How does a small protein hold on to a surface where oily side chains lie among polar and charged ones? Covering hydrophobic groups is generally favorable, but a polar group that loses its water needs another partner. This site on the bacterial glutathione-dependent formaldehyde-activating protein GFA poses that problem, with leucine, phenylalanine and proline alongside glutamate, glutamine and serine.

The target sequence is: MKGTGSSVKGHCRCEKIAFEVSSEPLITMACHCIGCQRMTSSAFSLSSLFPESAFLLTAGEPVIGGLHGSTRHFFCEYCMSWLFTRPEGMDGFVSVRAAMLDNARDYKPFIETYLDEKLEWAVTGAKHSFNKFPPQELFPTLLQEFAVRA

The starting design, an 86-residue minibinder, is: NRRKLRATERLDRAVRYVIEELHRRGLISDEEKAEYMELANAFFIPGELDNPPALGRGQMILMAMKSVHPEAVEELVARSAAREAQ

Folding the sequences together gives this model.
């Protein structure tokens, strides 16, 4: 994956929308918040953060959905797959739903957030756990630890 | 590749400029300056600056500093950009 010079492909459930990521993620996280539970119909959302320059839509046109404001969640309007998010205040980054990537089994959560809202049985194995979202000033340290975790 | 490399090189310089200026103004300690510089050194590796993760990681350092010193960092980023244009 990383270091091969090739991209990883992803698509929505119906394949009408397709995209690629051309680098390793900056970090992979599981969010347990109730909003993520409702948007996924699951115990948590699993996402990998990428620089905008590593993300490319290759087919179709996603729509903004979910409960949004400045944070923009992108969906396939036909199959309702949640594909990626452009977080508020994080221009230049894209949070990709890891399950939409063809190698989803390779994206393990490194951190997990919103343990206050976590379903008690939903064990992720994440190395770091936060009751809410981590402070923004901590993110470079988390990204550095993630980058050297191998 | 040259366009991305230039952007990452500019970010590398901007990050270090902001760290030095925050420290000179007494807004961050000697220890905080050293920690930010260590992160910059880990993220901006010579010969690997055209790697998309380098740009994103560098942007995270700026965002971290801005989360603590928003007005100062906004000013300093603008000053860094003006210096690059000269």
């Amino acid at each position: 994956m990383k270091g091969t010079g090739s991209s990883v492909k992803g698509h929505c459930r119906c394949e009408k929308i397709a995209f690629e990521v051309s680098s390793e993620p900056l970090i992979t996280m599981a969010c347990h918040c109730i909003g993520c539970q409702r948007m996924t119909s699951s115990a948590f959302s699993l996402s990998s953060l990428f620089p905008e320059s590593a993300f490319l839509l290759t087919a179709g046109e996603p729509v903004i959905g979910g409960l949004h404001g400045s944070t923009r969640h992108f969906f396939c309007e036909y199959c309702m797959s949640w594909l990626f998010t452009r977080p508020e205040g994080m221009d230049g980054f894209v949070s990709v739903r890891a399950a939409m990537l063809d190698n989803a089994r390779d994206y393990k959560p490194f951190i997990e957030t919103y343990l206050d809202e976590k379903l008690e049985w939903a064990v992720t194995g994440a190395k770091h756990s936060f009751n809410k979202f981590p402070p923004q000033e901590l993110f470079p340290t988390l990204l550095q630890e993630f980058a050297v975790r191998a | 590749n040259r366009r991305k490399l230039r952007a990452t090189e500019r970010l590398d310089r901007a990050v270090r400029y902001v760290i030095e200026e925050l420290h000179r103004r007494g807004l961050i300690s000697d220890e905080e300056k050293a920690e930010y510089m260590e992160l910059a050194n880990a993220f901006f590796i010579p010969g690997e600056l055209d790697n998309p993760p380098a740009l994103g990681r560098g942007q995270m350092i700026l965002m971290a500093m801005k989360s603590v010193h928003p007005e100062a960092v906004e000013e300093l980023v603008a000053r860094s950009a003006a210096r690059e244009a000269q």

At the start, the binder's second helix lays L39 and F43 against target P140 and Q144. Its third helix spans the site, from target S23 in a loop, past F93 on a strand, to the helical Q136 and E137. Each mutant is made from, and compared with, the best design so far, called the template. All structures and binding effects described here are predicted by computation, and none is measured in a laboratory.

## Mutant 1: F43R

What happens when arginine replaces F43 in the binder's second helix? Predicted binding is weaker, and the template stays. The phenylalanine rests against target P140 and Q144, whereas the mutant cannot be placed reliably. A flexible, charged side chain is probably a poor substitute for an aromatic face against proline.

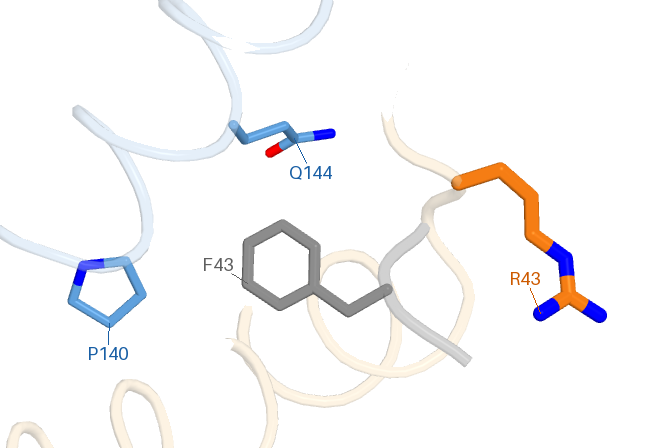
F43R is laid onto the template's pose, with the old side chain gray, the new one orange, and target P140 and Q144 blue. Only one of the repeated predictions is pictured each time, with dashes for its possible hydrogen bonds; the text goes by what most predictions agree on, which may be fewer bonds.

## Mutant 2: A64G

What does removing a methyl group from the binder's third helix do? A64G is predicted to be advantageous and enters the template. Alanine sits against target E137 and P140, while glycine only grazes Q136 and E137, and binder S67 gains a hydrogen bond to E137. Glycine usually costs helix stability, but here it may let the helix settle a little differently.

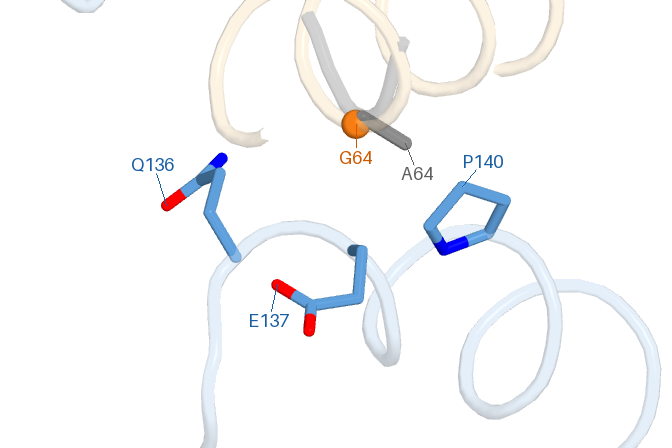
A64G is shown with target Q136, E137 and P140.

## Mutant 3: R57V

Can valine stand in for R57 in the binder's third helix? Predicted affinity decreases sharply. The arginine forms a salt bridge with target E24, and the mutant has no dependable bound arrangement. Valine gives up charge, reach and helix-forming tendency at once, so any of these could matter.

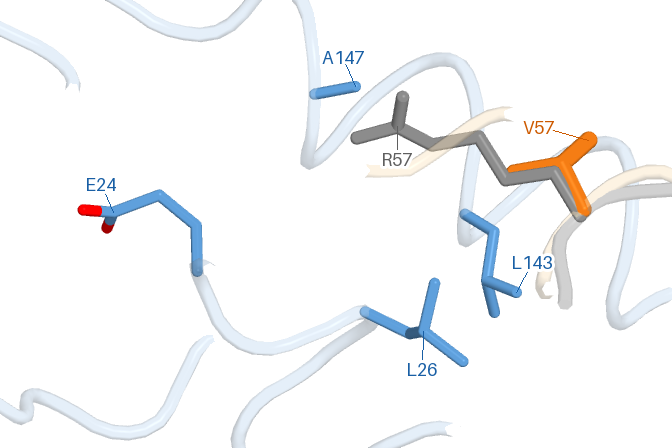
R57V is shown with target E24, L26, L143 and A147.

## Mutant 4: R57I

How does the somewhat larger isoleucine fare at the same position? R57I is far inferior by the score. It cannot reproduce the salt bridge to target E24, and its placement is uncertain. One more carbon than valine apparently does not supply what arginine offers.

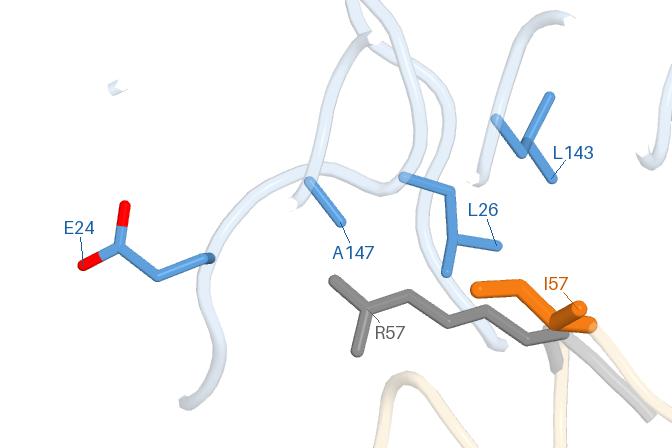
R57I appears beside target E24, L26, L143 and A147.

## Mutant 5: M60E

What if binder M60 becomes glutamate? The modelled interaction gets much weaker. Methionine nestles among target F93, F139, P140 and L143, and no trustworthy pose emerges with glutamate. The likely cause is the cost of stripping water from a carboxylate in a hydrophobic pocket that offers it no partner.

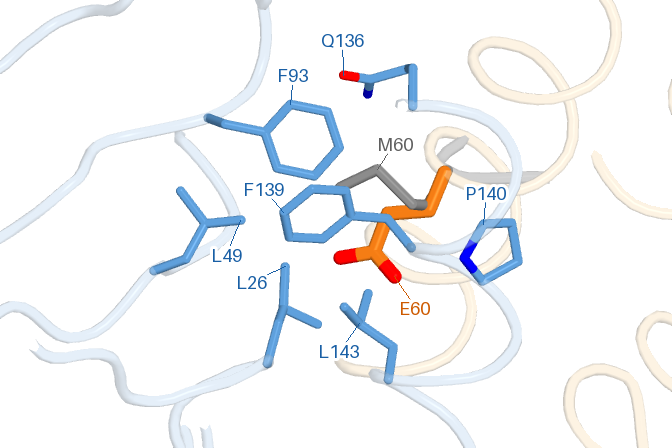
M60E is overlaid on the template's pose, among target residues including F93, F139, P140 and L143.

## Mutant 6: S67R

With target E137 nearby, how does arginine do in place of binder S67? The substitution is predicted to be severely damaging. Serine touches target Q136 and hydrogen-bonds to E137, while the mutant's contacts cannot be assigned with confidence. Opposite charges need suitable geometry to pair, and arginine may be too large here.

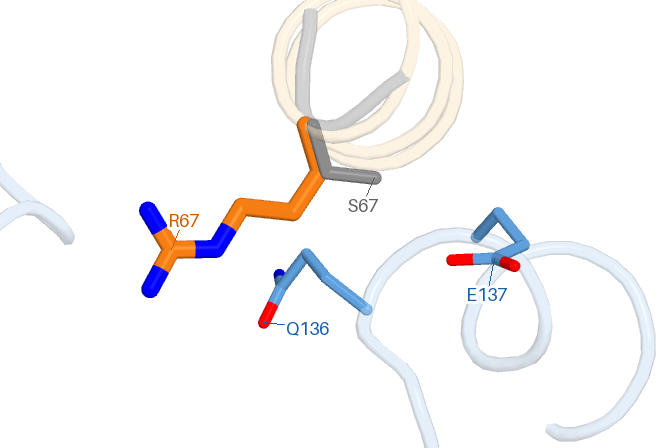
S67R is laid onto the template's pose beside target Q136 and E137.

## Mutant 7: R57A

What comes of trimming binder R57 to alanine? Predicted binding is much weaker. The side chain that pairs with target E24 is gone, and the model settles on no convincing pose. Because alanine suits helices well, the branched shape of valine and isoleucine is unlikely to be the whole explanation for their results.

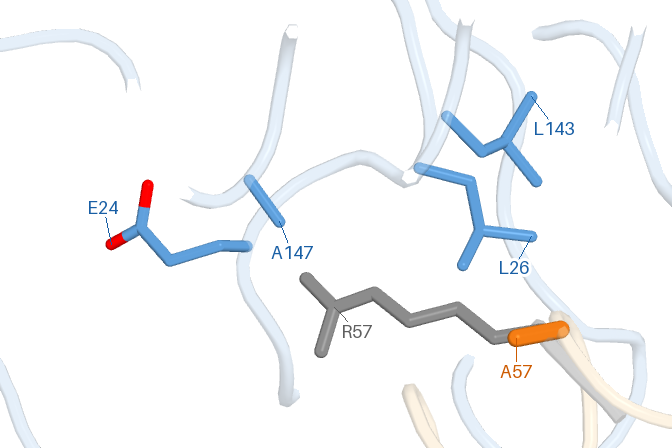
R57A is shown with target E24, L26, L143 and A147.

## Mutant 8: I61L

Does it matter if binder I61 becomes its isomer, leucine? Predicted affinity increases greatly, and I61L joins A64G in the template. Isoleucine scarcely reaches target P140, whereas leucine packs against it. The hydrogen bond from binder S67 also shifts to the backbone of target E137. Moving the branch one carbon outward plausibly fits the proline ring better, and leucine is also more comfortable in a helix.

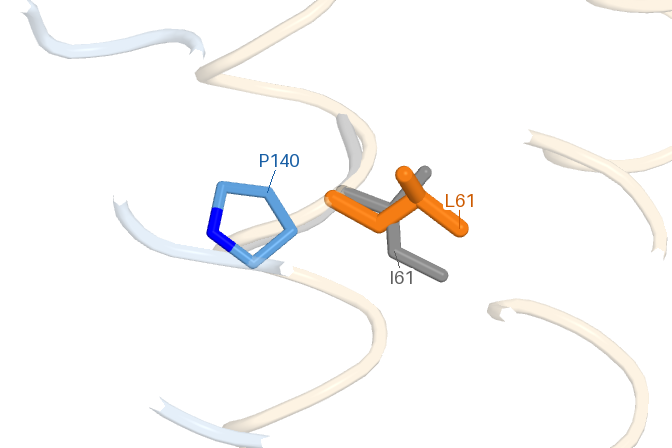
I61L is shown next to target P140.

## Mutant 9: S67H

How does histidine compare with serine at binder position 67? S67H is far inferior by the score. Serine lies against target Q136 and bonds to the backbone of E137, and the mutant yields no reliable complex. Reaching a backbone takes a close approach, which a ring, like the long arginine, may obstruct.

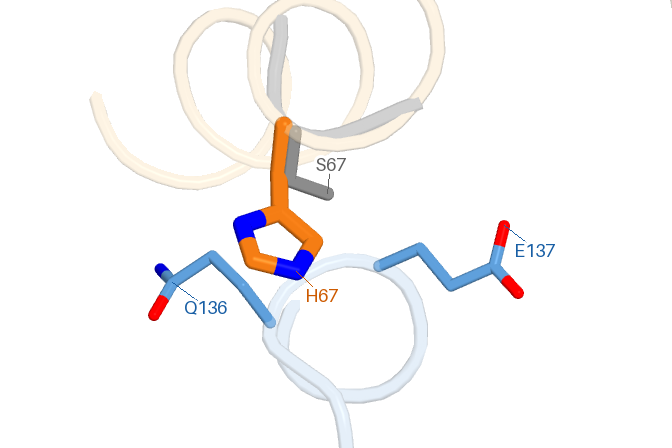
S67H is overlaid on the template's pose near target Q136 and E137.

## Mutant 10: P53L

What follows when leucine replaces P53, near the start of the binder's third helix? The modelled interaction gets stronger, and P53L is carried forward. Proline contacts target S23 and E24, and leucine keeps both while adding L26 and P51. The wider hydrophobic contact probably accounts for the gain, which comes even though binder R57 loses its salt bridge to target E24.

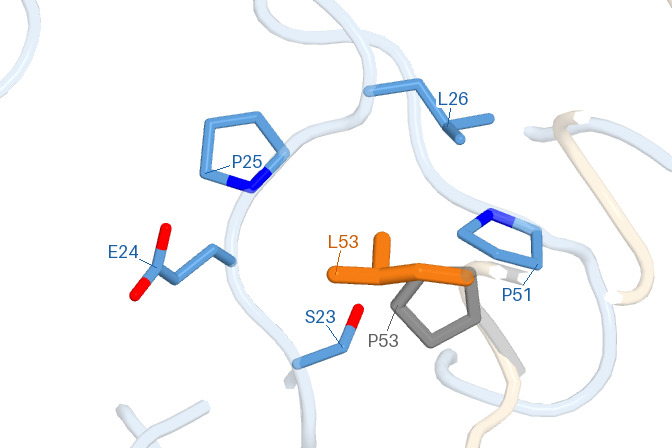
P53L is shown with target S23, E24, P25, L26 and P51.

## Mutant 11: F43W

How does a larger aromatic ring suit binder position 43? With F43W, predicted affinity decreases. Tryptophan retains the contacts with target P140 and Q144 and adds a hydrogen bond to Q144, but binder P52 loses its hold on target P51 and A54. The bulkier ring may shift the binder, so that a local gain costs packing elsewhere.

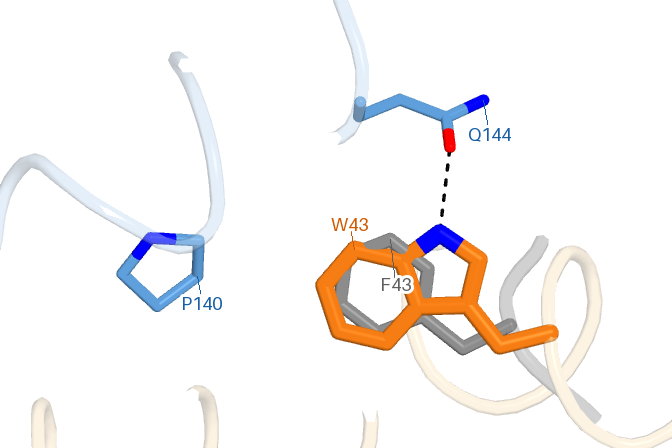
F43W appears against target P140 and Q144.

## Mutant 12: G64A

What happens if alanine returns to binder position 64 in the present template? G64A is predicted to be tolerated, with about the same standing, so glycine stays. Alanine restores packing on target E137 and P140, while binder S67 loses its hydrogen bond to the E137 backbone. These changes may offset each other, and glycine's earlier advantage seems to depend on the surrounding sequence.

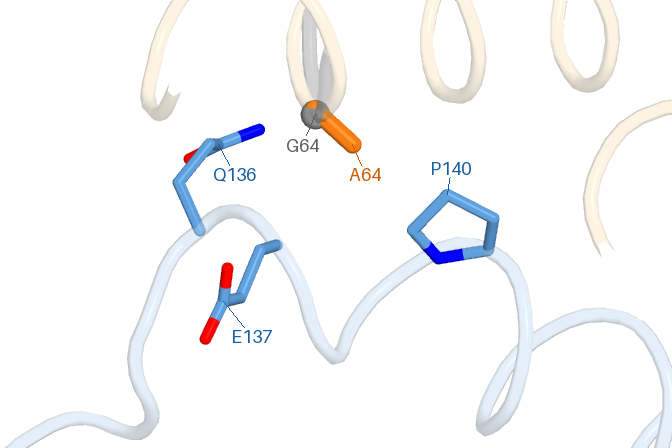
G64A is shown with target Q136, E137 and P140.

## Mutant 13: R24E

Does reversing a charge in the binder's first helix make a difference? R24E leaves predicted binding essentially unchanged, and the template keeps arginine. Neither side chain makes lasting contact with the target, which probably explains the indifference.

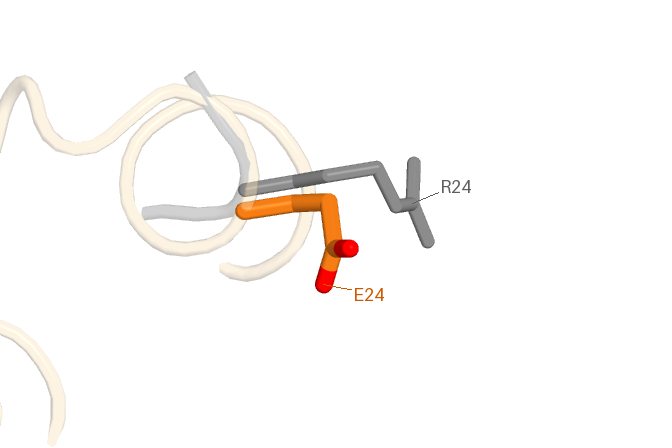
R24E is shown with no target residue close enough to draw.

## Mutant 14: E48Q

What about neutralizing E48, in a binder loop, with glutamine? The mutant is about level with the template by the score and is not adopted. Neither glutamate nor glutamine engages the target steadily, so this charge seems to contribute little to the interface.

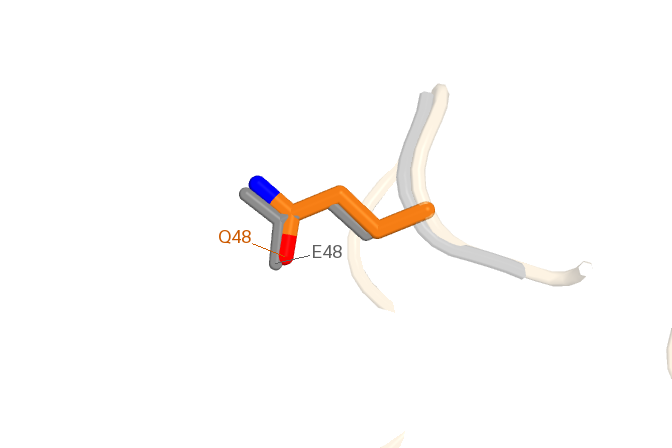
E48Q is shown without target residues, as none lies near enough.

## Mutant 15: F43Y

What does adding a hydroxyl to binder F43 do? F43Y is predicted to be damaging. Tyrosine still leans on target Q144, but a hydrogen bond to the backbone of P140 replaces the packing against that residue. The bond may not repay the lost nonpolar contact and the cost of taking the hydroxyl out of water.

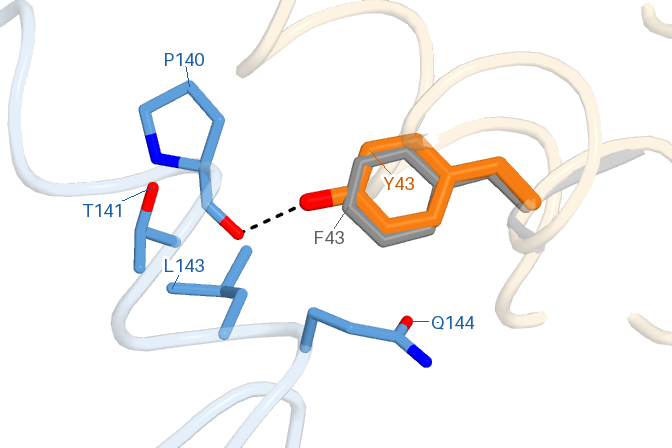
F43Y is shown with target P140, T141, L143 and Q144.

## Mutant 16: G56V

How does the binder's third helix respond when G56 becomes valine? The modelled interaction gets much weaker. Glycine only skims target L26, P51 and F93, whereas valine presses on them, and binder A42 gains contact with target Q144. However, binder K4 parts from target S53, and binder P52 from target P51 and A54. Valine probably acts as a wedge where the helix needs to lie close.

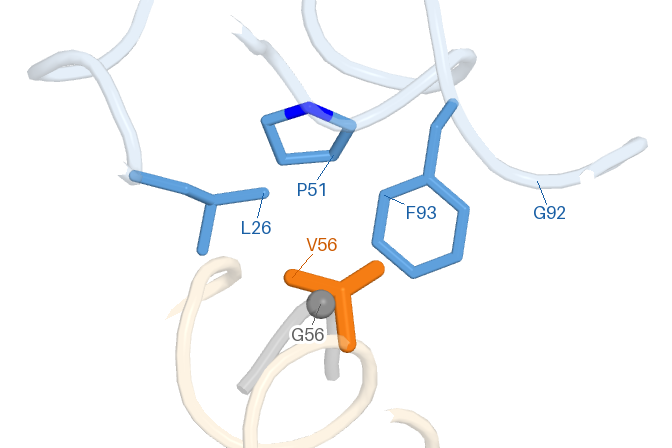
G56V appears among target L26, P51, G92 and F93.

## Mutant 17: R57V

Now that binder R57 has no salt bridge to target E24, what does valine do there? Predicted binding is again much weaker. Arginine only brushes target L26, L143 and A147, and valine brushes L26 and L143. Elsewhere, binder F43 trades target P140 for A147, binder K4 loses target S53, and binder L53 loses target P51, although binder S67 gains a hydrogen bond to target E137.

Arginine's own light contacts do not explain so large an effect. The scattered changes suggest that it helps maintain the binder's shape or seating, a role beyond any single ion pair.

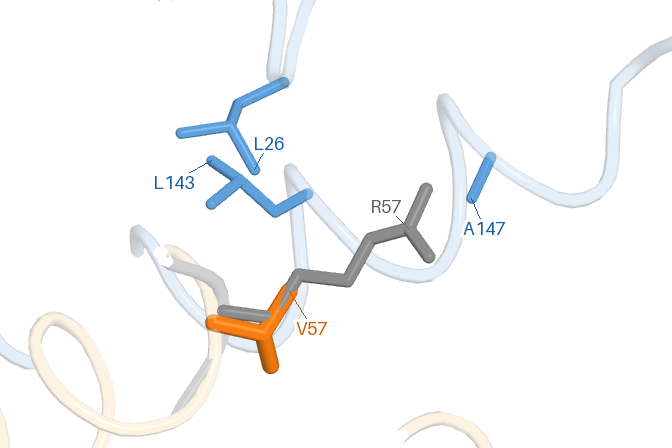
R57V is shown with target L26, L143 and A147.

## Mutant 18: Q59S

Can the short serine take over from binder Q59? Predicted affinity holds about steady, and the template retains glutamine. Both residues rest on target F93, so that contact apparently does not require glutamine's length or its amide.

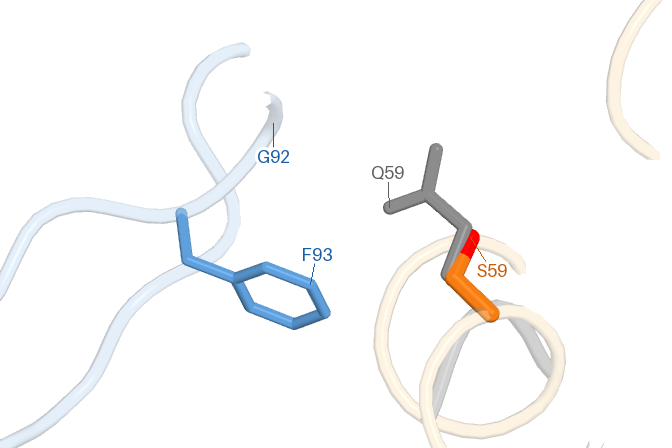
Q59S is shown beside target G92 and F93.

## Mutant 19: V68Q

What if the nonpolar binder V68 becomes glutamine? The substitution is predicted to be tolerated but brings no clear gain, so valine remains. Either side chain lies against target E137, which suggests that this end of the interface accepts both polar and nonpolar groups.

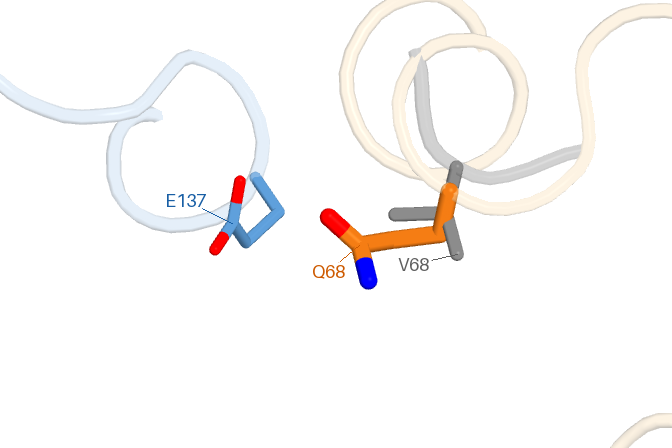
V68Q is shown next to target E137.

## What the predictions favor

The best design overall carries A64G, I61L and P53L. It is far superior to the start by the score, and its interface is modelled with confidence.

Its sequence is: NRRKLRATERLDRAVRYVIEELHRRGLISDEEKAEYMELANAFFIPGELDNPLALGRGQMLLMGMKSVHPEAVEELVARSAAREAQ

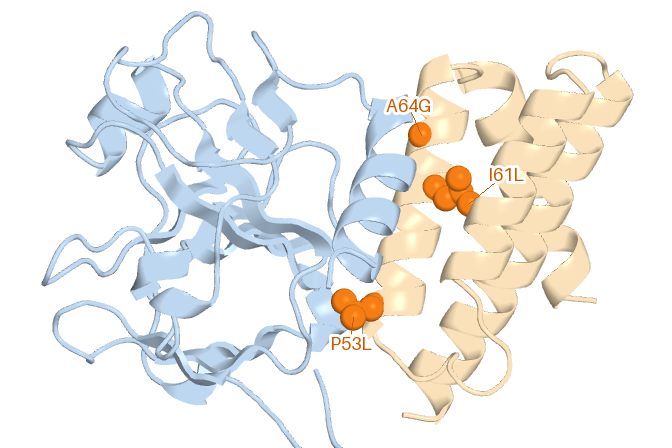
The whole final complex has the target in pale blue and the binder in pale orange, with the substitutions P53L, I61L and A64G marked as orange spheres.

The predictions favor a hydrophobic center built around target P140. Binder M60 fills the pocket of target F93, F139, P140 and L143, where a negative charge is best avoided. Binder L61 meets P140 better than isoleucine does, and binder L39 and F43 cover target P140 and Q144. At position 43, phenylalanine is preferred to arginine, tryptophan and tyrosine, even though the last two add a hydrogen bond. Binder M63 extends the nonpolar contact to target M90 and F93.

At one end of the binder's third helix, leucine is favored at position 53, where it reaches target L26 and P51. Binder P52 rests on target P51 and A54, and binder K4 hydrogen-bonds to the backbone of target S53. Binder position 56 does better as glycine than as valine, and position 57 does better as arginine than as any of the nonpolar residues tried. At the other end, the small S67 bonds to the backbone of target E137, and the bulkier arginine and histidine are strongly disfavored in its place.

There is more freedom at binder position 64, where glycine and alanine perform alike in the final sequence, and the substitutions tried at 24, 48, 59 and 68 change little. Above all, the predictions favor nonpolar side chains that fit the center and small ones where the helix passes close, and they disfavor added bulk that makes a local contact at the expense of packing elsewhere.